# Designing a minibinder against a DinB family protein from Phycisphaerae

Target sequence: MPTSTLAPTASLLHQLRMSRGGTKLLLAGIPTDQFCTQPMPDGHHAMWIVGHLASTDDYFGKEFAGAASALPKSWHELFGMGSKPSSDASRYPAPAEVLQALDDRRAPLEKWIEGLSPEQLAKSNGKDWAPYAPTVGDLPFFIAWHEGYHAGQLAAVRRSLGLPSAFG

Starting binder: GLKSAARNALSLLMMAFGDQFTEKEMMKLYKAFVHPEKDLKKLKKEVKKLKKKVKPEEEWDKEVNSLLDEVLKLIEKEIS

Co-folded model of the target and the binder:
């Protein structure tokens, strides 16, 4: 009798990789010297979006995966939900730094998800998470959804810079 | 199934059209698409509203519309 060698989380990882792939396509061609150019007054720019996605993955890694936080605390104020973006590039890390963090903070999260059993996936995340991701298995969809929303903001950044659509 | 299709459609929709929705609209869509089996009429209503709001201008826009049509088809199958 054949046994499955596929991880029970393969489709969950696919969702994360699809959304991250979209983010990477949208980032392609945005000049790094334009990362702090806001698409509209008070609008989130590419620097904010990349830093925010990295910071969010760092948060999920710490909160759920048992990973150590690896980002400076100052990134909470620069990139956290509710922070106000500034067009002053000198207030931000170098673009290469946030782009590297985007990859680095996703890796332990994906590794953790890949290793989850069906029993672990069914575990409750408690009352605070019930409206968004009531079980551990709901987290990858929430994470991919959140990234997709910010990818839409990144598409607005591209349009404000006169760049063509990244999806054709 | 329906749950997978609805979640895939939402993910692609956000990637292609996220900038055309307010945060309030996004949260409403999220709640409707996450557990579609709990309220099929709500999901159907939201999908129809999306098809009116989203204008297919590019190849990927057409893909999103196709996924939304698939979700509608699966809703009808589930109701029957």
């Amino acid at each position: 009798m054949p046994t499955s060698t596929l991880a029970p989380t393969a489709s969950l990882l696919h969702q994360l990789r699809m959304s991250r792939g979209g983010t990477k396509l949208l980032l392609a061609g945005i000049p790094t010297d334009q990362f702090c150019t806001q698409p509209m007054p008070d609008g989130h720019h590419a620097m904010w979006i990349v830093g925010h996605l990295a910071s969010t993955d760092d948060y999920f890694g710490k909160e759920f995966a048992g990973a150590a936080s690896a980002l400076p605390k100052s990134w909470h104020e620069l990139f956290g939900m509710g922070s106000k973006p500034s067009s002053d590039a000198s207030r931000y890390p170098a673009p290469a730094e946030v782009l590297q963090a985007l990859d680095d903070r996703r890796a332990p999260l994906e590794k953790w998800i890949e290793g989850l059993s069906p029993e672990q996936l069914a575990k409750s995340n408690g009352k605070d998470w019930a409206p968004y991701a009531p079980t551990v298995g709901d987290l990858p969809f929430f994470i991919a959804w959140h990234e997709g929303y910010h990818a839409g903001q990144l598409a607005a950044v591209r349009r404000s810079l006169g760049l063509p659509s990244a999806f054709g | 199934g329906l749950k997978s299709a609805a979640r895939n459609a939402l993910s692609l929709l956000m990637m292609a059209f996220g900038d055309q929705f307010t945060e309030k609209e996004m949260m409403k869509l999220y709640k409707a698409f996450v557990h579609p089996e709990k309220d099929l009429k709500k999901l159907k209503k939201e999908v129809k509203k999306l098809k009116k709001k989203v204008k297919p201008e590019e190849e990927w826009d057409k893909e999103v519309n196709s996924l939304l049509d698939e979700v509608l088809k699966l809703i009808e199958k589930e109701i029957s």

The structures and outcomes described here come from a structural model and are plausible but untested predictions.

## Design 1: What do the binder substitutions Y30->W + V47->I do?

Prediction: The design is expected to bind about as well as the start, which remains the best design so far. The start has no reliable placement on the target, so its contacts are unknown. W30, in binder helix 2, lies against target Y132, F141, F142 and W145 and hydrogen-bonds to the Y132 backbone. I47, in helix 3, makes no lasting contact.

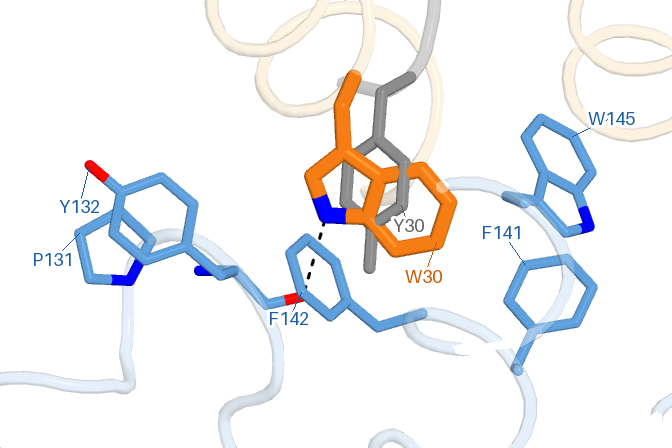
Y30->W near target Y132, F141, F142 and W145, with the old side chain gray, the new one orange and target residues blue. The close-ups each come from a single predicted structure, whose polar contacts are dashed; a bond that most other predictions lack is treated as absent in the text.

## Design 2: What happens with N8->Y + Y30->W?

Prediction: This pair is predicted to bind better, and both substitutions are kept. W30 occupies the same aromatic patch, while Y8 in helix 1 rests on target Q15 and M18. Since W30 brought no gain alongside I47, the broad tyrosine ring may supply a second foothold that is needed.

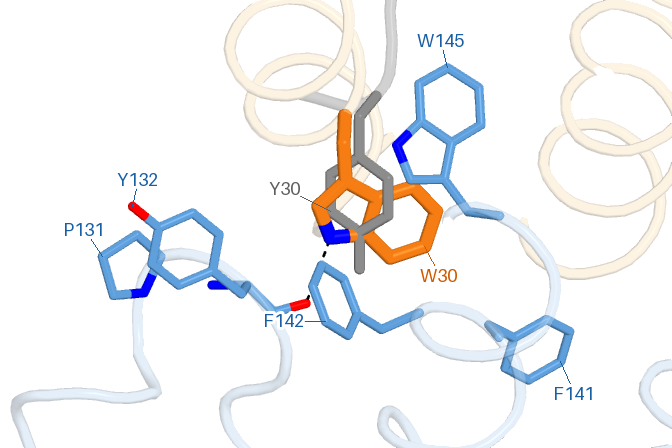
Y30->W beside target Y132, F141, F142 and W145.

## Design 3: How does S4->D + P36->M fare?

Prediction: It is predicted to bind better and becomes the best design so far. In helix 1, S4 only grazed target F141, and D4 has no lasting contact. Neither does position 36 in helix 2, before or after. Binder F21 gains target Y149, but binder K3 and R7 lose their salt bridges to target D138. These contacts do not readily explain the gain.

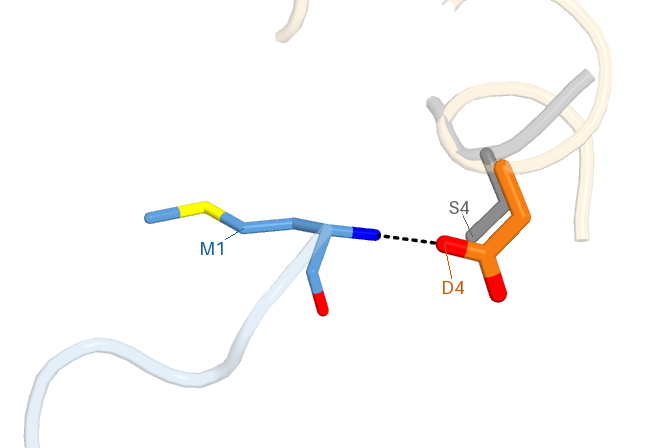
S4->D near target M1, with the old binder superimposed on the new pose.

## Design 4: What about R7->G + V47->I?

Prediction: The design is again predicted to bind better, and both substitutions carry forward. R7 in helix 1 lay against target F141, which glycine hardly reaches. Binder K3 now contacts that ring and regains its salt bridge to target D138, so removing the long arginine may make room for it. Position 47 stays off the interface.

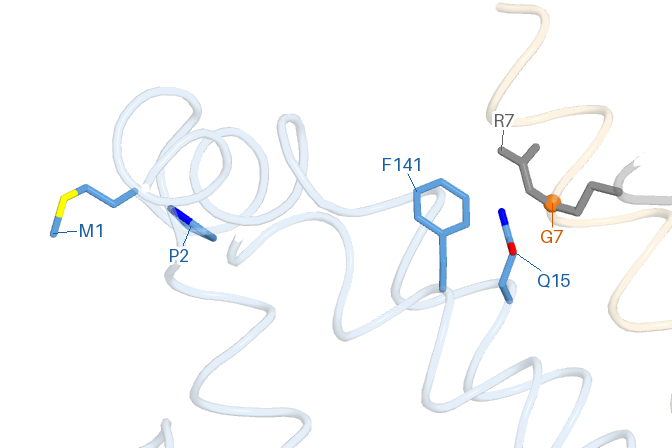
R7->G near target Q15 and F141.

## Design 5: What does F33->Y + V34->N do?

Prediction: These helix 2 substitutions are predicted to bind far worse and are dropped. F33 touched target F141 and W145, whereas Y33 keeps only W145. N34 retains V34's contact with target P134, loses D138 and hydrogen-bonds to the A130 backbone. Added polarity may suit this largely nonpolar surface poorly.

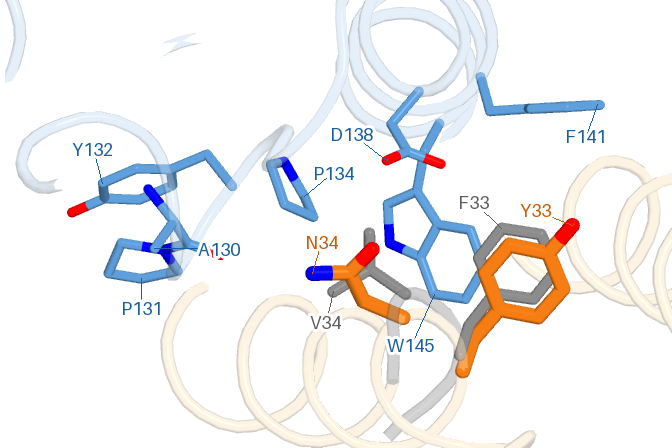
F33->Y + V34->N near target A130, P134, F141 and W145.

## Design 6: What happens with E23->D + E58->T + W60->F?

Prediction: The design is predicted to bind far better and is now the best design so far. Position 23 in helix 2 gives up target Y149, and loop position 58 loses a hydrogen bond to target S165. F60 in helix 4 lies on target F167, as the larger tryptophan did.

Meanwhile, binder S11 gains a hydrogen bond to the target W145 backbone, and binder Y8 gains target H14 and a backbone hydrogen bond with Q15. The smaller side chains may let helix 1 seat more snugly, though no single substitution can be credited.

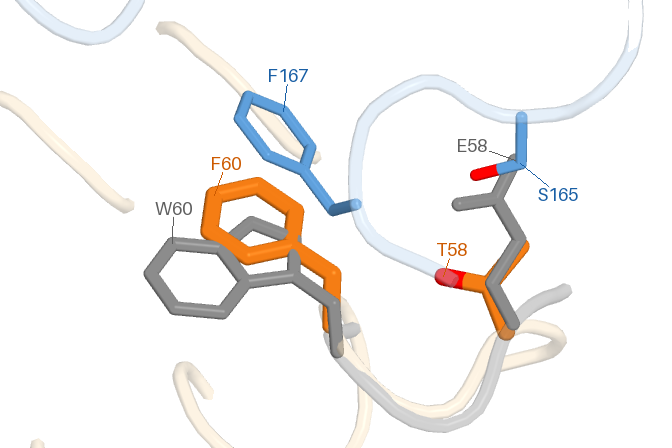
E58->T + W60->F near target S165 and F167.

## Design 7: How does K3->A + D4->E fare?

Prediction: Predicted binding is essentially unchanged, so design 6 stays. At the start of helix 1, A3 loses the salt bridge to target D138 and only brushes F141. E4 keeps the backbone hydrogen bond with target Q15 and also touches target S11. The salt bridge seems dispensable, unless E4 compensates.

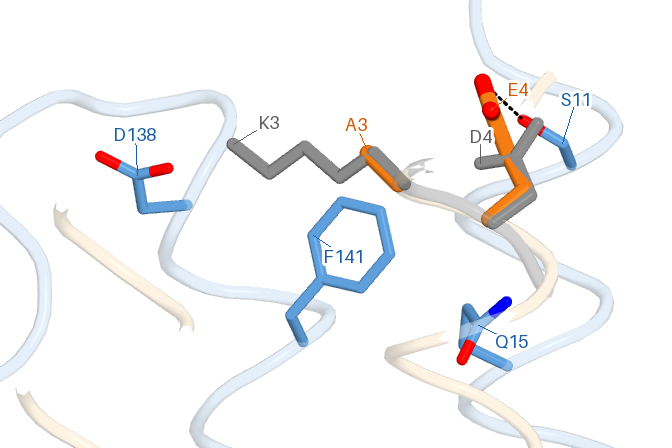
K3->A + D4->E near target S11, Q15, D138 and F141.

## Design 8: What about V34->W + H35->E?

Prediction: This design is predicted to bind far worse and is set aside. In helix 2, W34 keeps target P134 and adds contact and a hydrogen bond with P131. E35 loses histidine's faint touch on target A130 and P134. The contacts do not explain the drop, although tryptophan may be too bulky beside this loop.

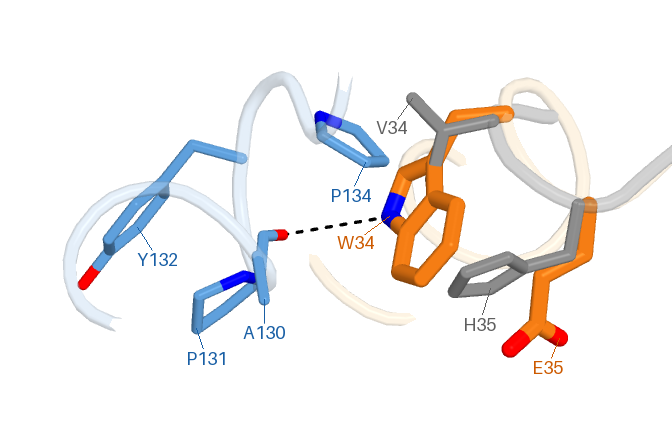
V34->W + H35->E beside target A130, P131 and P134.

## Design 9: What does D4->H + S11->W + M14->Y do?

Prediction: Together, these helix 1 substitutions are predicted to bind far worse and are not kept. H4 loses the hydrogen bond with target Q15. W11 trades serine's bond to target W145 for contacts with M18, S19 and A144. Y14 hydrogen-bonds to target W145 but loses methionine's contact with Y149. Binder Y8 also leaves target H14, Q15 and M18, suggesting that the larger rings displace the helix.

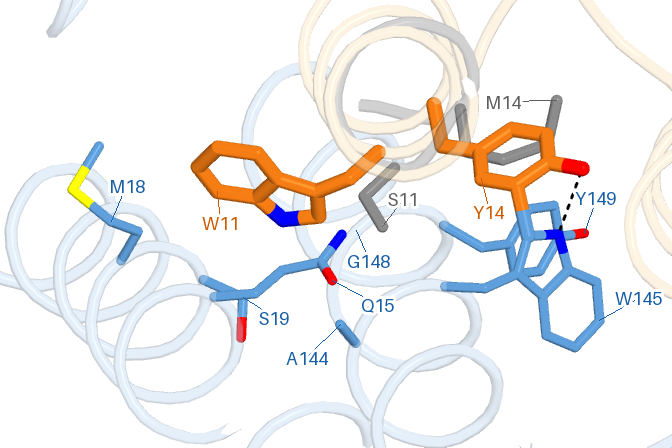
S11->W + M14->Y among target M18, S19, A144, W145 and Y149.

## Design 10: What happens with D4->E + H35->N + F60->I?

Prediction: The combination is predicted to bind far worse, leaving design 6 in place. E4 keeps its bond with target Q15, N35 has no lasting contact, and I60 still touches target F167. However, binder S11 loses its hydrogen bond and binder M15 loses target A151. Branched isoleucine may fit F167 less well than a flat ring does.

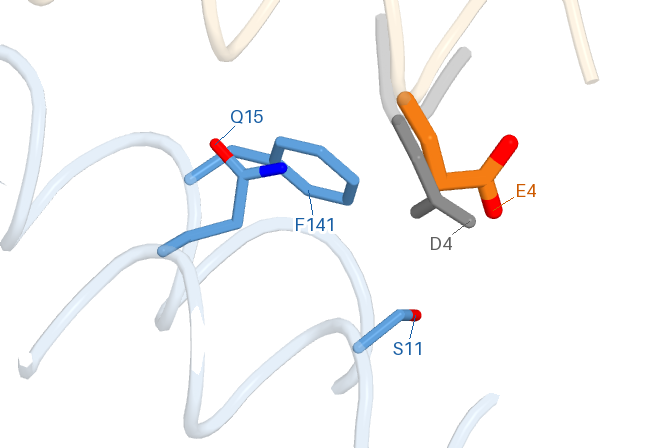
D4->E near target S11, Q15 and F141.

## Design 11: How does S11->W + D19->E fare?

Prediction: It is predicted to bind worse and is not adopted. W11 again loses the bond to target W145, instead touching M18 and hydrogen-bonding to S19. Further along helix 1, D19 only skimmed target R159, while E19 reaches G152 and A156. Binder K3 and D4 lose their contacts, consistent with a shifted helix.

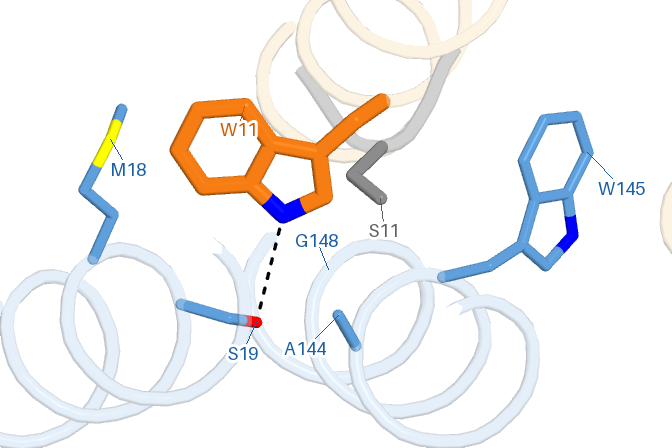
S11->W among target M18, S19, A144 and W145.

## Design 12: What about D4->E + F60->E?

Prediction: This pair is predicted to bind far worse and is discarded. E4, tolerated in design 7, keeps its bond with target Q15. E60 still reaches target F167, but a charged carboxylate is probably a poor partner for that nonpolar ring. Binder S11 and M27 both lose their interactions with target W145.

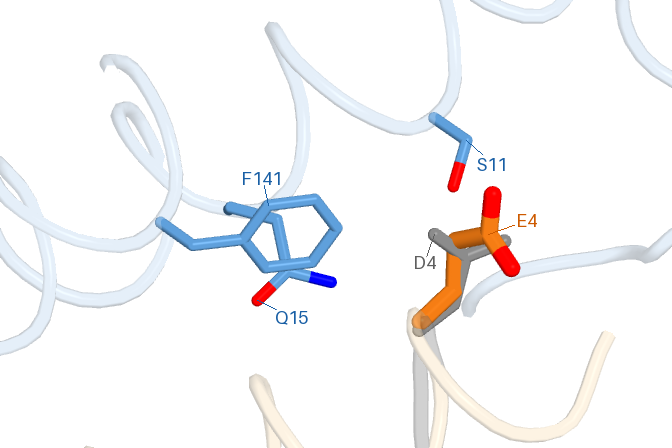
D4->E beside target S11, Q15 and F141.

## Design 13: What does K3->A + S11->N + F60->K do?

Prediction: The design is predicted to bind far worse, so design 6 stays. A3 loses target D138 and F141, N11 only brushes its target neighbors without bonding to W145, and K60 leaves target F167. Because A3 was tolerated in design 7, the other substitutions are the likelier causes.

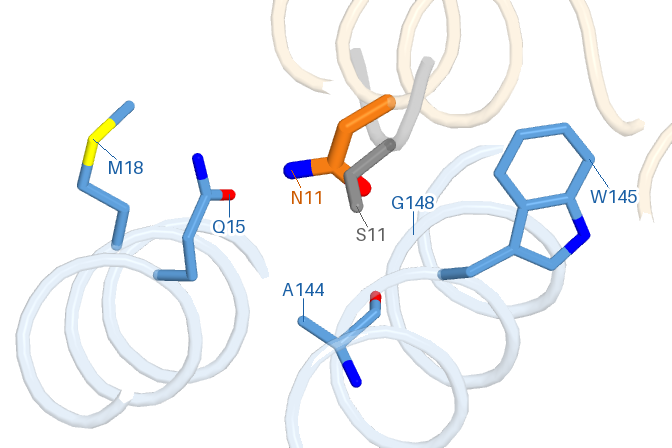
S11->N near target Q15, A144, W145 and G148.

## Design 14: What happens with A6->I + H35->N?

Prediction: The design is predicted to bind about equally well and does not replace the best design so far. Position 6 in helix 1 has no lasting contact either way, and N35 gives up only marginal ones. With N35 tolerated here and E4 in design 7, I60 becomes the main suspect in design 10.

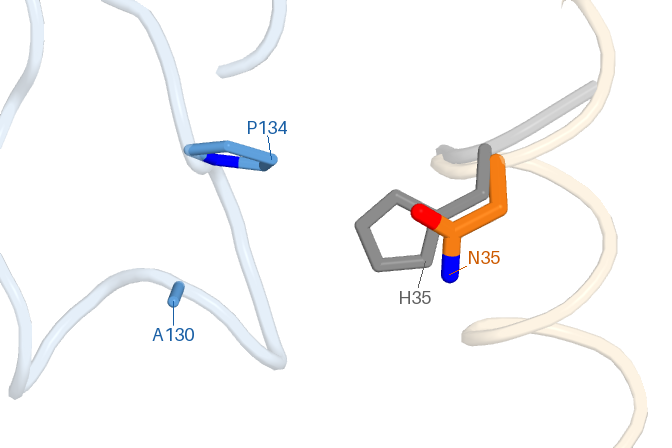
H35->N near target A130 and P134.

## Design 15: How does K31->P + F60->Y fare?

Prediction: These substitutions are predicted to bind far worse and are dropped. Like lysine, P31 just grazes target P131, and Y60 stays on target F167. Yet binder Y8 loses target H14 and Q15. Proline may distort helix 2, or the tyrosine hydroxyl may fit poorly; this design cannot separate the two.

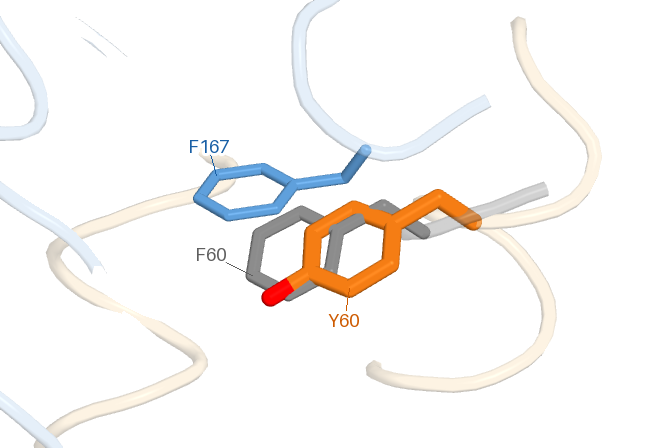
F60->Y beside target F167.

## Design 16: What about D19->R + W30->F + F33->M?

Prediction: The design is predicted to bind far worse and is not kept. R19 touches target A156 but brings a positive charge near target R159. F30 lacks the indole NH and loses the hydrogen bond to target Y132, contacting only W145 and H146. M33 moves from target F141 to W145. Both charge repulsion and poorer filling of the aromatic patch could contribute.

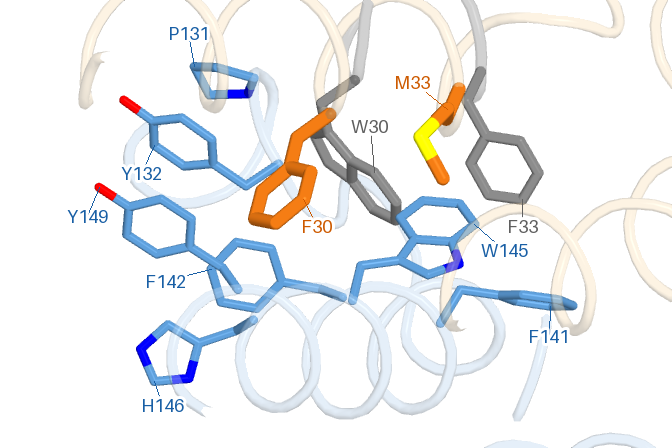
W30->F + F33->M among target Y132, F141, F142, W145 and H146.

## Design 17: What does K3->Y + M15->R do?

Prediction: This pair is predicted to bind far worse and is set aside. Y3 keeps target F141 and replaces the D138 salt bridge with a hydrogen bond. M15, in helix 1, nestled among target G22, L26, G148, A151 and F167, whereas R15 retains only F167. This nonpolar hollow probably accommodates a charged side chain badly.

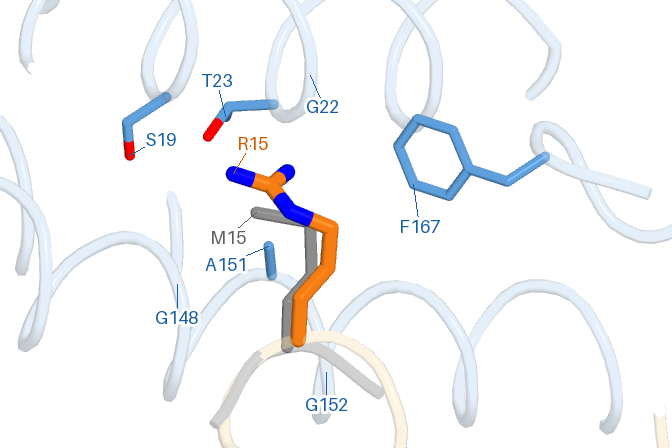
M15->R near target G22, G148, A151 and F167.

## Design 18: What happens with S11->D + F60->L?

Prediction: The design is predicted to bind far worse, and neither substitution is kept. D11 touches target Q15, M18 and W145 and hydrogen-bonds to S19, but loses the bond to the W145 backbone. Unlike serine, a charged aspartate cannot donate to a backbone carbonyl. L60 stays on target F167 without an aromatic ring, and binder D4 and Y8 lose their bonds with target Q15.

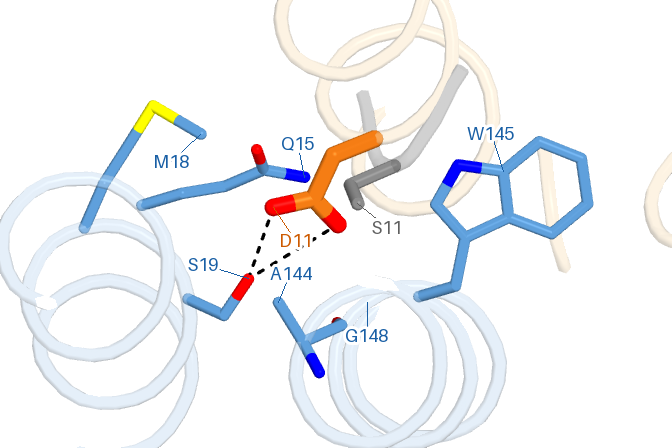
S11->D among target Q15, M18, S19 and W145.

## What the predictions favor

Design 6 is the best overall, with a confidently modelled interface, and is predicted to bind far better than the start. It carries S4->D + R7->G + N8->Y + E23->D + Y30->W + P36->M + V47->I + E58->T + W60->F.

Final binder: GLKDAAGYALSLLMMAFGDQFTDKEMMKLWKAFVHMEKDLKKLKKEIKKLKKKVKPETEFDKEVNSLLDEVLKLIEKEIS

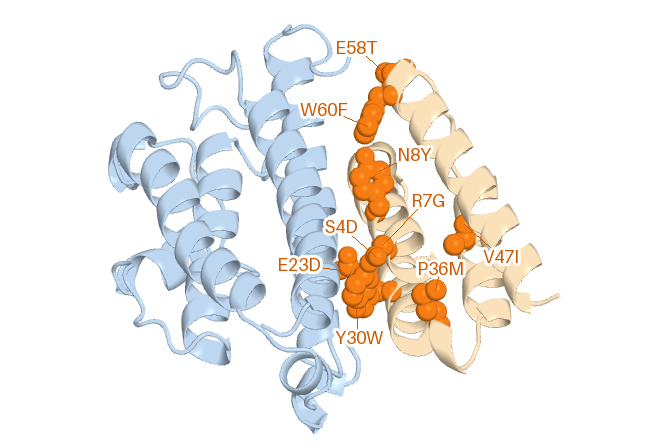
The final complex, with the target pale blue, the binder pale orange and side chains that differ from the start as orange spheres.

The predictions favor a largely nonpolar interface around target W145. In binder helix 2, tryptophan at 30 covers target Y132, F141, F142 and W145 and donates a hydrogen bond. Methionines at 26 and 27 also contact W145, while F33 and compact V34 meet target F141 and P134.

In helix 1, the predictions favor an aromatic ring at 8 against target H14 and M18, a small hydrogen-bond donor at 11, and flexible nonpolar side chains at 14 and 15 around target G148. In helix 4, they favor phenylalanine at 60 against target F167. Binder positions 3, 4, 6 and 35 appear more forgiving.

Since every design combines substitutions, these preferences are inferences. They argue against anything larger than serine at 11, charge at 15 or 60, added polarity at 33 and 34, bulk at 34, proline within helix 2 at 31, and positive charge near target R159.